Scientist: How can a small helical binder grip a surface where oily side chains lie among charged ones, without burying a charge that has no partner? The target is a YgjP-like metallopeptidase domain-containing protein.

Target sequence: MISPESFKQLVGEWAKICNVEIKEIHLRKMKNKWASCSSRGRLTFDPAILQQSKDERKKIIVHELLHLKYPNHGKMFRALLNAYTADKEID

Starting minibinder, 94 residues: PEKDEFGLTPEERELVNQEAKGEFASPVDYIKYIILNVIRTAEVIEETSKKIKETKDKKFKKKLKKLLIKLIEQLIKFIEELIKSLKKYIKKLQ

Co-folded model of the target and the binder:
């Protein structure tokens, strides 16, 4: 389990790695999903993410960041998700 | 042509839409789609390479280099798919 502050720092670090600009990071209870993003770079995550494993948090974060650049879960989205999340030392 | 919010021209966006539907209008459209993926992966590689040159933190630089290798591996996979699709198209014409 990590603090909200450590989580927001982690999101910022992944945004830097992915070359994605983010403007706001919010933790709010959500229905039926872990996260959402707006085209303006506002990211919202369910607070339960703070209790997820390190690897699961990474996958969720990267998945949302990639939605800022790629419109669907096509080959490019999946290729980059795999590249960014394949090495457990990159967190 | 003017690019959308994802950096795609109207033609490129149509190729992405065809992939999302699971149905390409022609083998040539599929080839064009794979070429688009090759180009965009190369752009990500370029962005990452620039960040490696700009980064002074040795630990972060090492992480970026590991990522760059993974991105190059993805580019190779797209290039292999491109080659395969071109050979298939040649075979169809024969």
């Amino acid at each position: 389990m990590i603090s909200p502050e450590s989580f927001k720092q982690l999101v910022g670090e992944w945004a830097k790695i992915c070359n994605v600009e983010i403007k706001e990071i919010h933790l709010r209870k959500m229905k039926n999903k872990w996260a959402s993003c707006s085209s303006r770079g506002r990211l919202t995550f369910d607070p339960a993410i703070l209790q997820q494993s390190k690897d699961e948090r990474k996958k969720i974060i990267v998945h949302e960041l990639l939605h800022l650049k790629y419109p669907n879960h096509g080959k490019m989205f999946r290729a980059l998700l795999n590249a960014y999340t394949a090495d457990k030392e990159i967190d | 042509p003017e690019k959308d919010e994802f950096g795609l021209t109207p033609e490129e966006r149509e190729l992405v839409n065809q992939e999302a539907k699971g149905e390409f209008a022609s083998p040539v459209d599929y080839i064009k789609y794979i070429i688009l993926n090759v180009i965009r992966t190369a752009e990500v590689i370029e962005e990452t390479s620039k960040k490696i040159k700009e980064t002074k933190d040795k630990k972060f630089k090492k992480k970026l280099k590991k990522l760059l290798i993974k991105l190059i591996e993805q580019l190779i996979k797209f290039i292999e798919e491109l080659i395969k699709s071109l050979k298939k198209y040649i075979k169809k014409l024969q």

Colleague: The site spans helices and loops, so both shape and polarity need matching. Every structure and change in binding here is computed, not measured.

Scientist: Take binder arginine 40 to tryptophan with glutamate 47 to threonine, both in helix 2. Arg40 lies against target Tyr70 and Met76, while Glu47 touches target Asn19 and forms a salt bridge with Lys69.

Colleague: That mutant is predicted to bind more weakly. The new residues keep the same packing partners, but the salt bridge disappears. Its loss may contribute, though neither mutation is isolated.

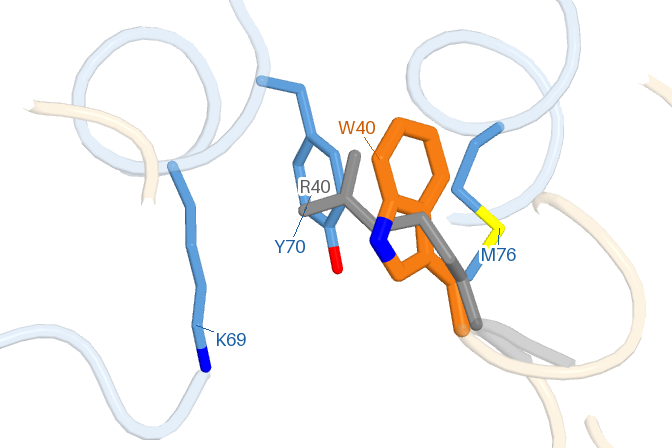
Arginine 40 to tryptophan, with the old side chain gray, the new one orange, and target Lys69, Tyr70 and Met76 blue. Each close-up shows one of several predicted models, with close polar atoms joined by dashes; a bond that most other predictions lack is treated as absent in the text.

Scientist: What about arginine 40 to phenylalanine with leucine 64 to tyrosine? Leu64, in helix 3, grazes target Ile17.

Colleague: It comes out far behind in the prediction. No reliable bound arrangement emerges, so contacts cannot explain why.

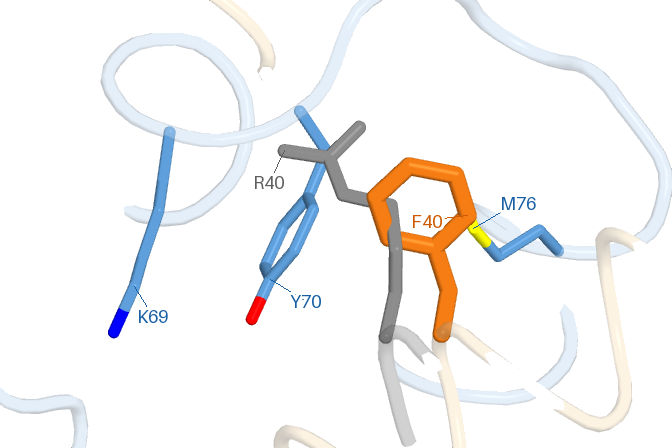
Arginine 40 to phenylalanine, beside target Lys69, Tyr70 and Met76.

Scientist: And lysine 63 to arginine? This helix 3 lysine brushes target Glu89, Ile90 and Asp91.

Colleague: Predicted binding is about the same. Arginine only skims target Ile17, Asp87 and Glu89, apparently trading one peripheral positive charge for another.

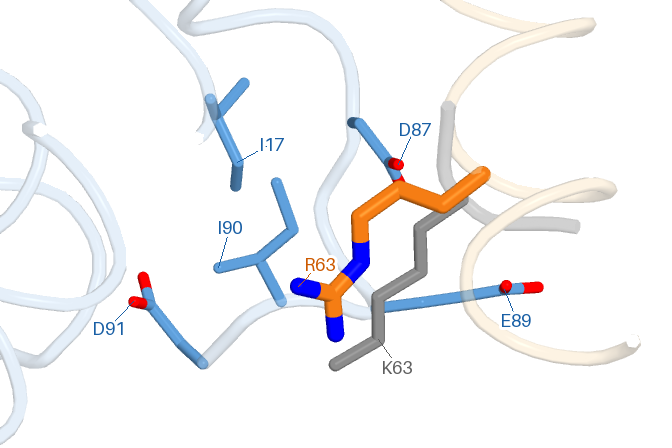
Lysine 63 to arginine, near target Ile17, Asp87 and Glu89.

Scientist: Tyrosine 33 to glutamine? In helix 2, Tyr33 rests on target Lys75 and hydrogen-bonds to its backbone.

Colleague: The mutant is roughly level by the score. Gln33 makes no lasting contact, but binder Glu19 now bonds to that backbone, which may compensate.

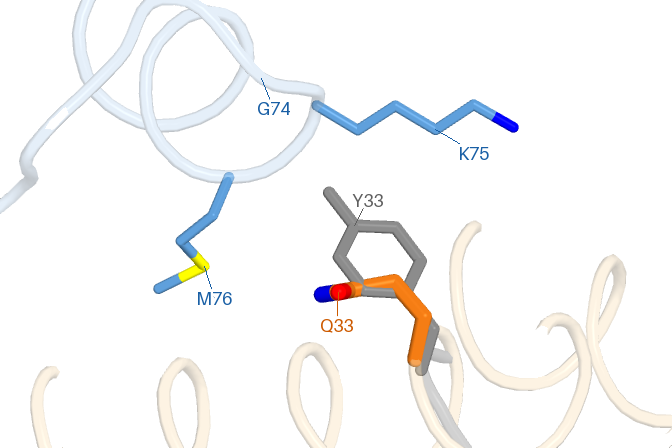
Tyrosine 33 to glutamine, by target Gly74, Lys75 and Met76.

Scientist: Suppose we change only arginine 40 to valine, opposite target Tyr70 and Met76.

Colleague: That is predicted to weaken binding greatly, leaving no dependable model of the complex. A short, branched side chain probably cannot replace arginine's reach or charge.

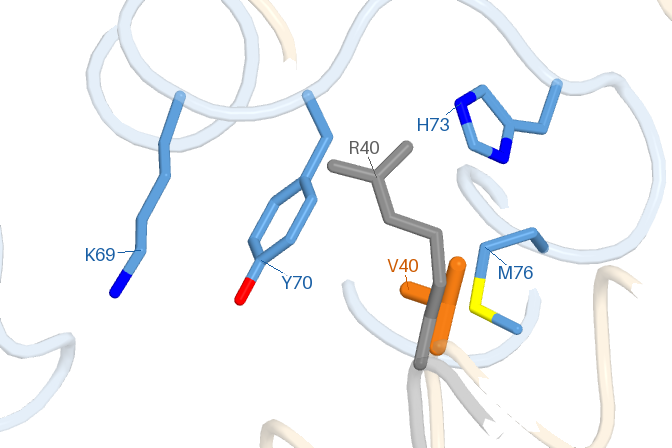
Arginine 40 to valine, with target Lys69, Tyr70, His73 and Met76.

Scientist: How about asparagine 37 to glutamate? Asn37, in helix 2, lightly touches target Lys75 and Met76.

Colleague: It is far inferior by the score, and the binder's placement becomes uncertain. A nearby lysine evidently does not guarantee a useful salt bridge; the added length or charge may fit poorly.

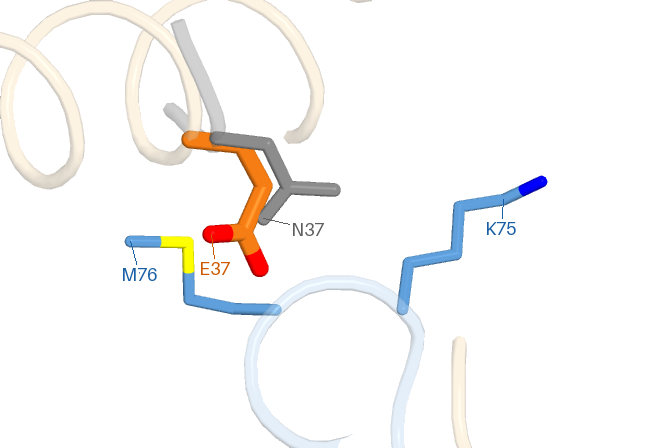
Asparagine 37 to glutamate, near target Lys75 and Met76.

Scientist: Consider lysine 66 to arginine with glutamine 74 to glutamate, in helix 3. Lys66 forms a salt bridge with target Glu89, and Gln74 sits against target Ala79.

Colleague: This mutant is predicted to bind more tightly and becomes the best design so far. Arg66 bridges to both Asp87 and Glu89 of the target, while Glu74 keeps Ala79 and hydrogen-bonds to target Asn82. Arginine's broad charged tip plausibly suits the acidic loop, but either mutation could supply the gain.

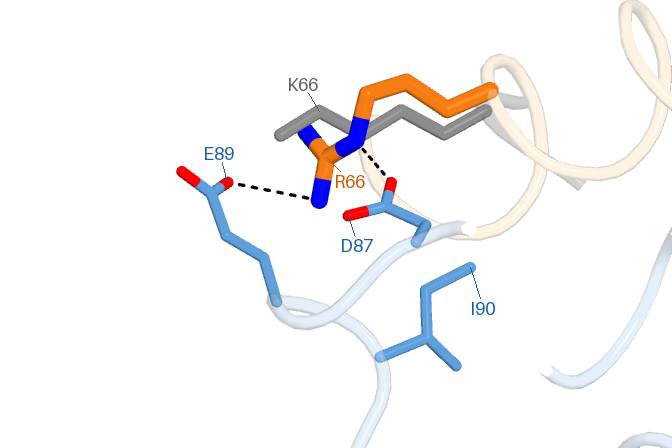
Lysine 66 to arginine, with target Asp87, Glu89 and Ile90.

Scientist: Keeping both, what of arginine 13 to leucine with lysine 51 to aspartate? Arg13, in helix 1, grazes target Pro71. Lys51, in helix 2, hydrogen-bonds to target Asn19 and the Lys16 backbone.

Colleague: It is predicted to bind far worse, with no trustworthy placement. Aspartate cannot donate hydrogen bonds as lysine does, a possible cause, although the leucine may also matter.

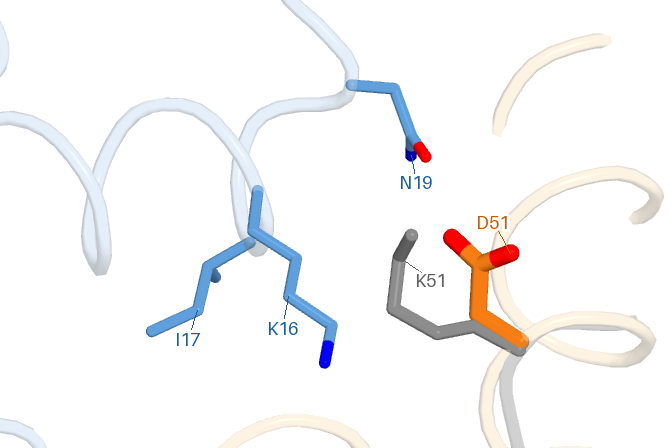
Lysine 51 to aspartate, laid onto the earlier design's pose, near target Lys16, Ile17 and Asn19.

Scientist: Phenylalanine 6 to valine with isoleucine 34 to phenylalanine? From a binder loop, Phe6 covers target Leu68, Lys69, Tyr70 and Pro71. Ile34, in helix 2, meets target Lys75.

Colleague: The pair falls far behind in the prediction. Phe34 still meets Lys75, but Val6 reaches only Lys69, so lost coverage may contribute.

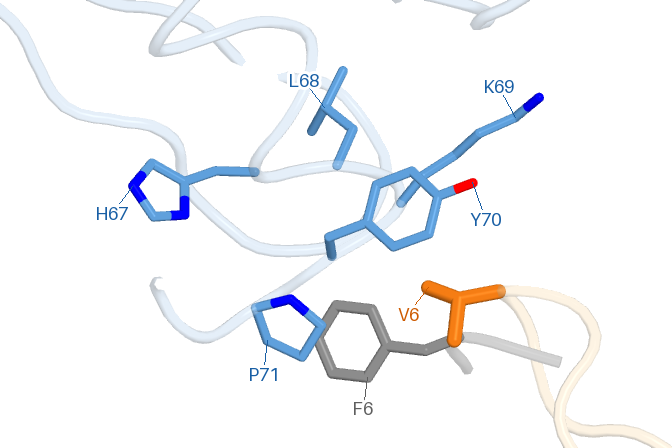
Phenylalanine 6 to valine, facing target His67 through Pro71.

Scientist: And phenylalanine 6 to valine with tyrosine 33 to tryptophan, replacing the residue that bonds to target Lys75?

Colleague: Predicted binding is much weaker. Val6 hardly reaches target Lys69, and Trp33 touches Lys75 without the hydrogen bond. Valine is the shared suspect, though it never appears alone.

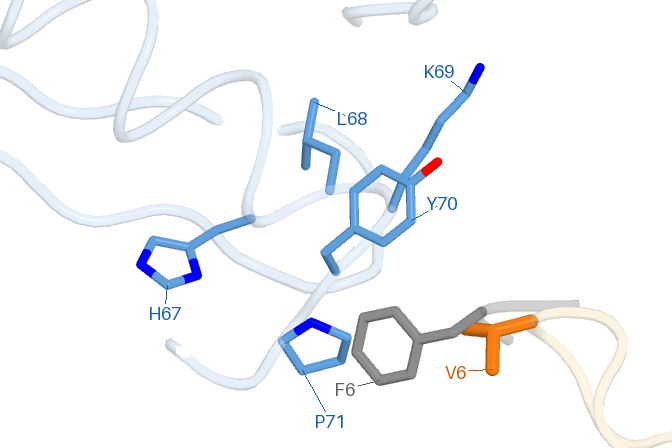
Phenylalanine 6 to valine, alongside target Leu68, Lys69, Tyr70 and Pro71.

Scientist: What about arginine 40 to lysine with lysine 63 to glycine? Arg40 contacts target Tyr70 and Met76; Lys63 now touches target Ile90 and bonds to the Glu89 backbone.

Colleague: The prediction hardly moves. Lys40 retains Met76, and Gly63 makes only faint contacts. This suggests that a long, positive side chain suffices at 40 and that Lys63 is dispensable.

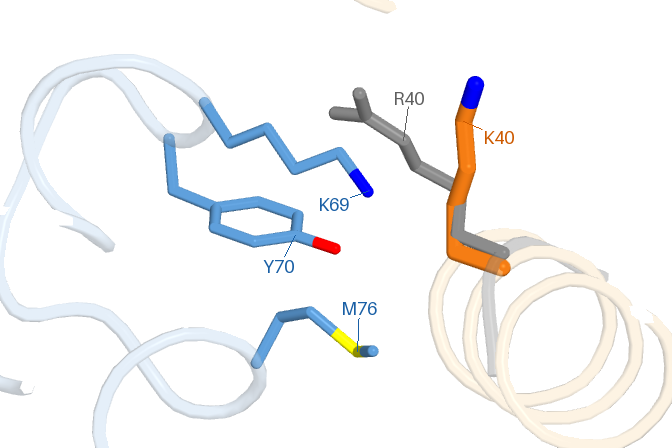
Arginine 40 to lysine, beside target Lys69, Tyr70 and Met76.

Scientist: Leucine 67 to phenylalanine? In helix 3, Leu67 lies against target Ala83 and Tyr84.

Colleague: That is predicted to strengthen binding, and it is carried forward. Phe67 contacts target Trp14, Ile17, Tyr84 and Ile90. The larger ring probably fills a hydrophobic hollow that leucine only partly occupies, linking residues far apart in the target's sequence.

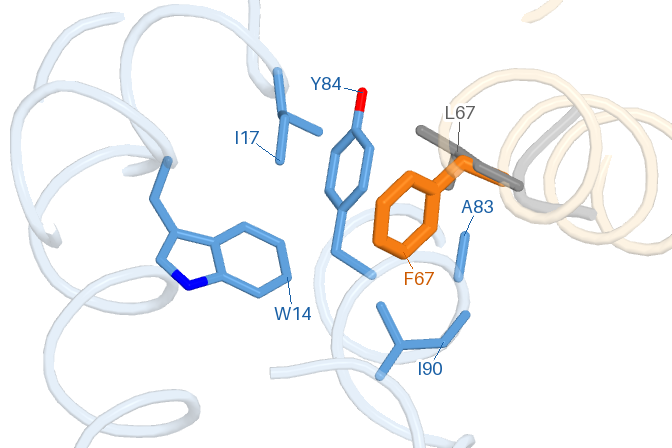
Leucine 67 to phenylalanine, among target Trp14, Ile17, Ala83, Tyr84 and Ile90.

Scientist: Take lysine 51 to isoleucine with glutamate 74 to methionine. Lys51 hydrogen-bonds to target Lys16 and Asn19, and Glu74 to target Asn82.

Colleague: The mutant is inferior by the score. Ile51 touches Asn19, and Met74 meets target Met76, Ala79 and Leu80, but their predecessors' hydrogen bonds are gone. The added oily contact seemingly fails to repay that loss.

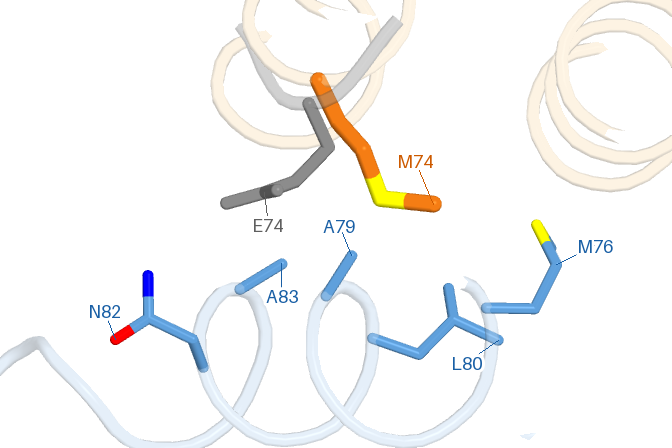
Glutamate 74 to methionine, with target Met76, Ala79, Leu80 and Asn82.

Scientist: How does phenylalanine 6 to glutamine fare? The ring currently rests on target Lys69, Tyr70 and Pro71.

Colleague: Predicted binding is essentially unchanged, so Phe6 stays. Gln6 keeps only Pro71. A ring therefore seems optional, and lost coverage alone cannot explain the Val6 mutants.

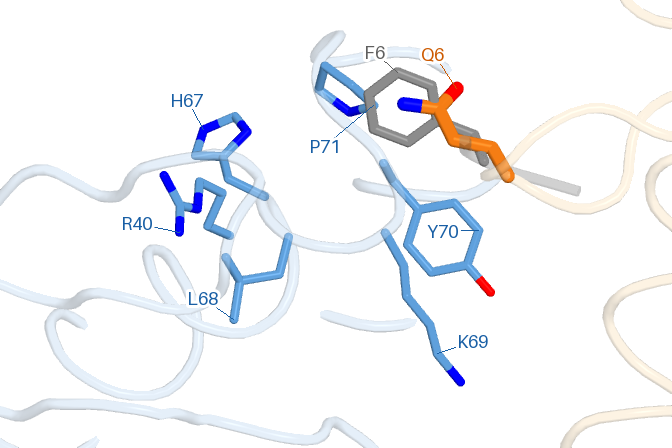
Phenylalanine 6 to glutamine, near target Lys69, Tyr70 and Pro71.

Scientist: And leucine 71 to methionine, in helix 3, where Leu71 touches target Ala83?

Colleague: It is predicted to bind much more weakly. Met71 contacts target Leu80 instead, while binder Phe67 loses target Trp14 and Ile17, and binder Lys51 loses its bond to Asn19. This modest substitution may shift how the helices sit on the target.

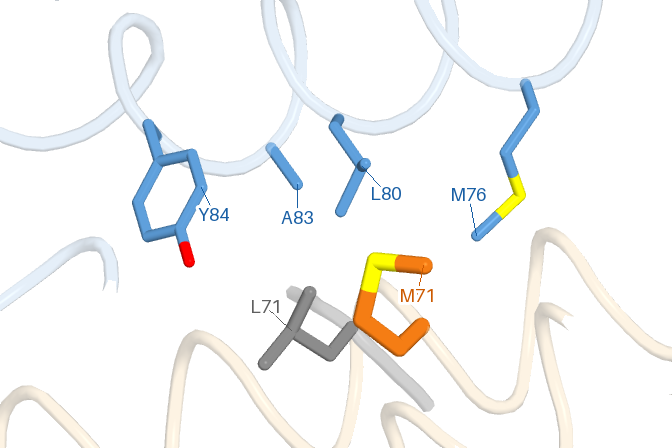
Leucine 71 to methionine, with target Met76, Leu80, Ala83 and Tyr84.

Scientist: Arginine 66 to valine with phenylalanine 78 to leucine? Arg66 now pairs with target Asp87 and touches Ile90. Phe78, also in helix 3, covers target Lys75, Met76 and Ala79.

Colleague: That comes out far behind in the prediction, without a convincing bound structure. Removing a salt bridge and a broad ring together may loosen two separate footholds.

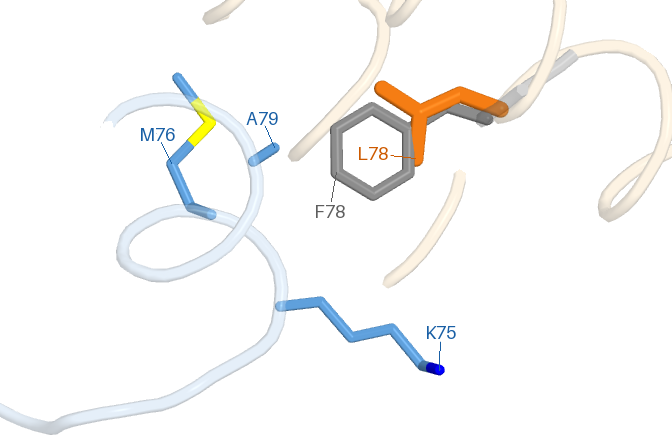
Phenylalanine 78 to leucine, laid onto the earlier design's pose, by target Lys75, Met76 and Ala79.

Scientist: What of isoleucine 34 to glutamine with arginine 40 to phenylalanine? Ile34 meets target Lys75, and Arg40 target Tyr70 and Met76.

Colleague: It is predicted to bind far worse. The geometry is too uncertain to interpret, but the result fits the earlier losses with uncharged residues at 40.

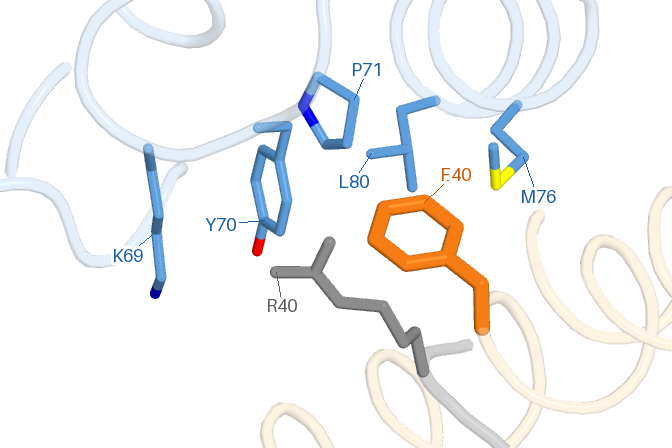
Arginine 40 to phenylalanine, near target Tyr70, Met76 and Leu80.

Scientist: Consider phenylalanine 6 to tyrosine with threonine 41 to methionine. Phe6 lies along target Lys69 to Pro71, and Thr41, in helix 2, just brushes target Met76.

Colleague: This mutant is superior by the score, and both mutations are kept. Tyr6 contacts target Leu68, Lys69 and Pro71, Met41 settles against target Met76 and Leu80, and binder Tyr30 gains target Lys75. Methionine's flexible, nonpolar chain plausibly suits that oily patch, though its share cannot be separated from tyrosine's.

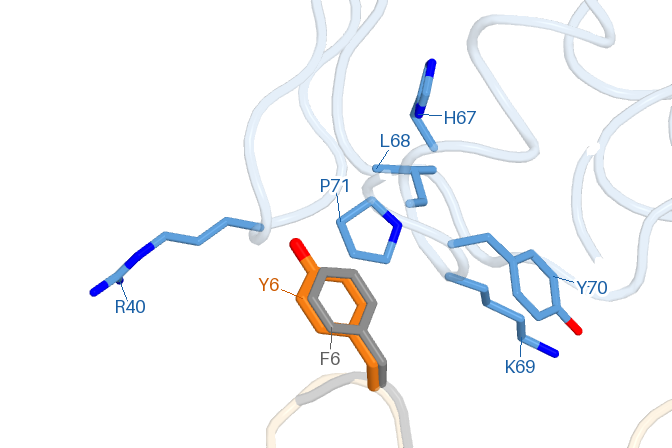
Phenylalanine 6 to tyrosine, beside target Leu68, Lys69, Tyr70 and Pro71.

Scientist: Phenylalanine 67 to tryptophan with phenylalanine 78 to asparagine? Phe67 sits among target Trp14, Ile17, Tyr84 and Ile90, and Phe78 over target Lys75, Met76 and Ala79.

Colleague: The pair is predicted to weaken binding sharply. Trp67 keeps those partners except Ile90, whereas Asn78 scarcely reaches Lys75. Lost packing at 78 is a likely cause, but tryptophan's bulk could contribute.

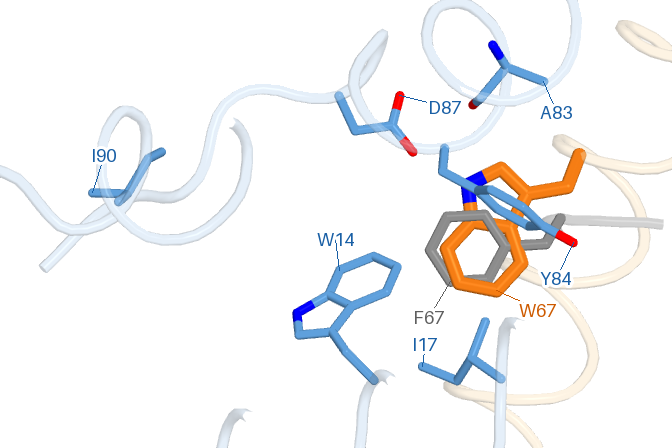
Phenylalanine 67 to tryptophan, among target Trp14, Ile17, Tyr84 and Ile90.

Scientist: Which design is best overall?

Colleague: The one carrying Tyr6, Met41, Arg66, Phe67 and Glu74. It is predicted to bind far better than the start, with a confidently modelled interface.

Its sequence: PEKDEYGLTPEERELVNQEAKGEFASPVDYIKYIILNVIRMAEVIEETSKKIKETKDKKFKKKLKRFLIKLIEELIKFIEELIKSLKKYIKKLQ

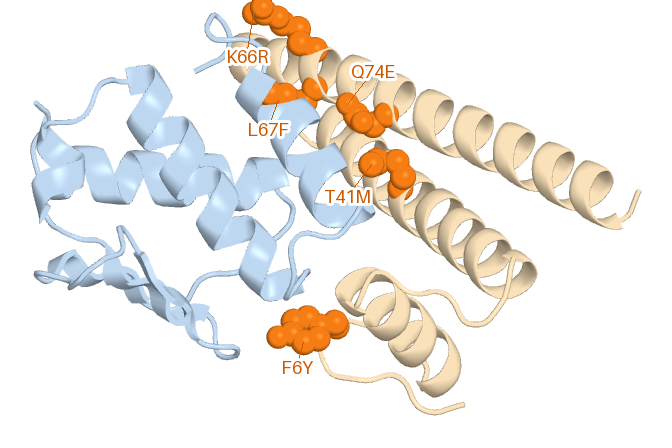
The final complex, with the target pale blue, the binder pale orange, and side chains that differ from the start as orange spheres.

Scientist: So what does this target want from a binder?

Colleague: The predictions favor a hydrophobic core with polar partners around it. The clearest evidence is for phenylalanine at binder position 67, against target Trp14, Ile17, Tyr84 and Ile90, with leucine retained at 71. Paired mutations also support Phe78 and Met41 around target Met76.

Around that core, they favor a long, positive side chain at binder position 40 and, on paired evidence, a hydrogen-bond donor at 51, arginine at 66 facing target Asp87, and glutamate at 74 facing target Asn82. Binder positions 33 and 63 tolerate some change, and 6 accepts phenylalanine, tyrosine or glutamine.

They disfavor valine at 40, glutamate at 37 and methionine at 71. With less certainty, they also argue against aromatics at 40, valine at 6, smaller residues at 78, and trading the hydrogen bonds at 51 and 74 for oily contact.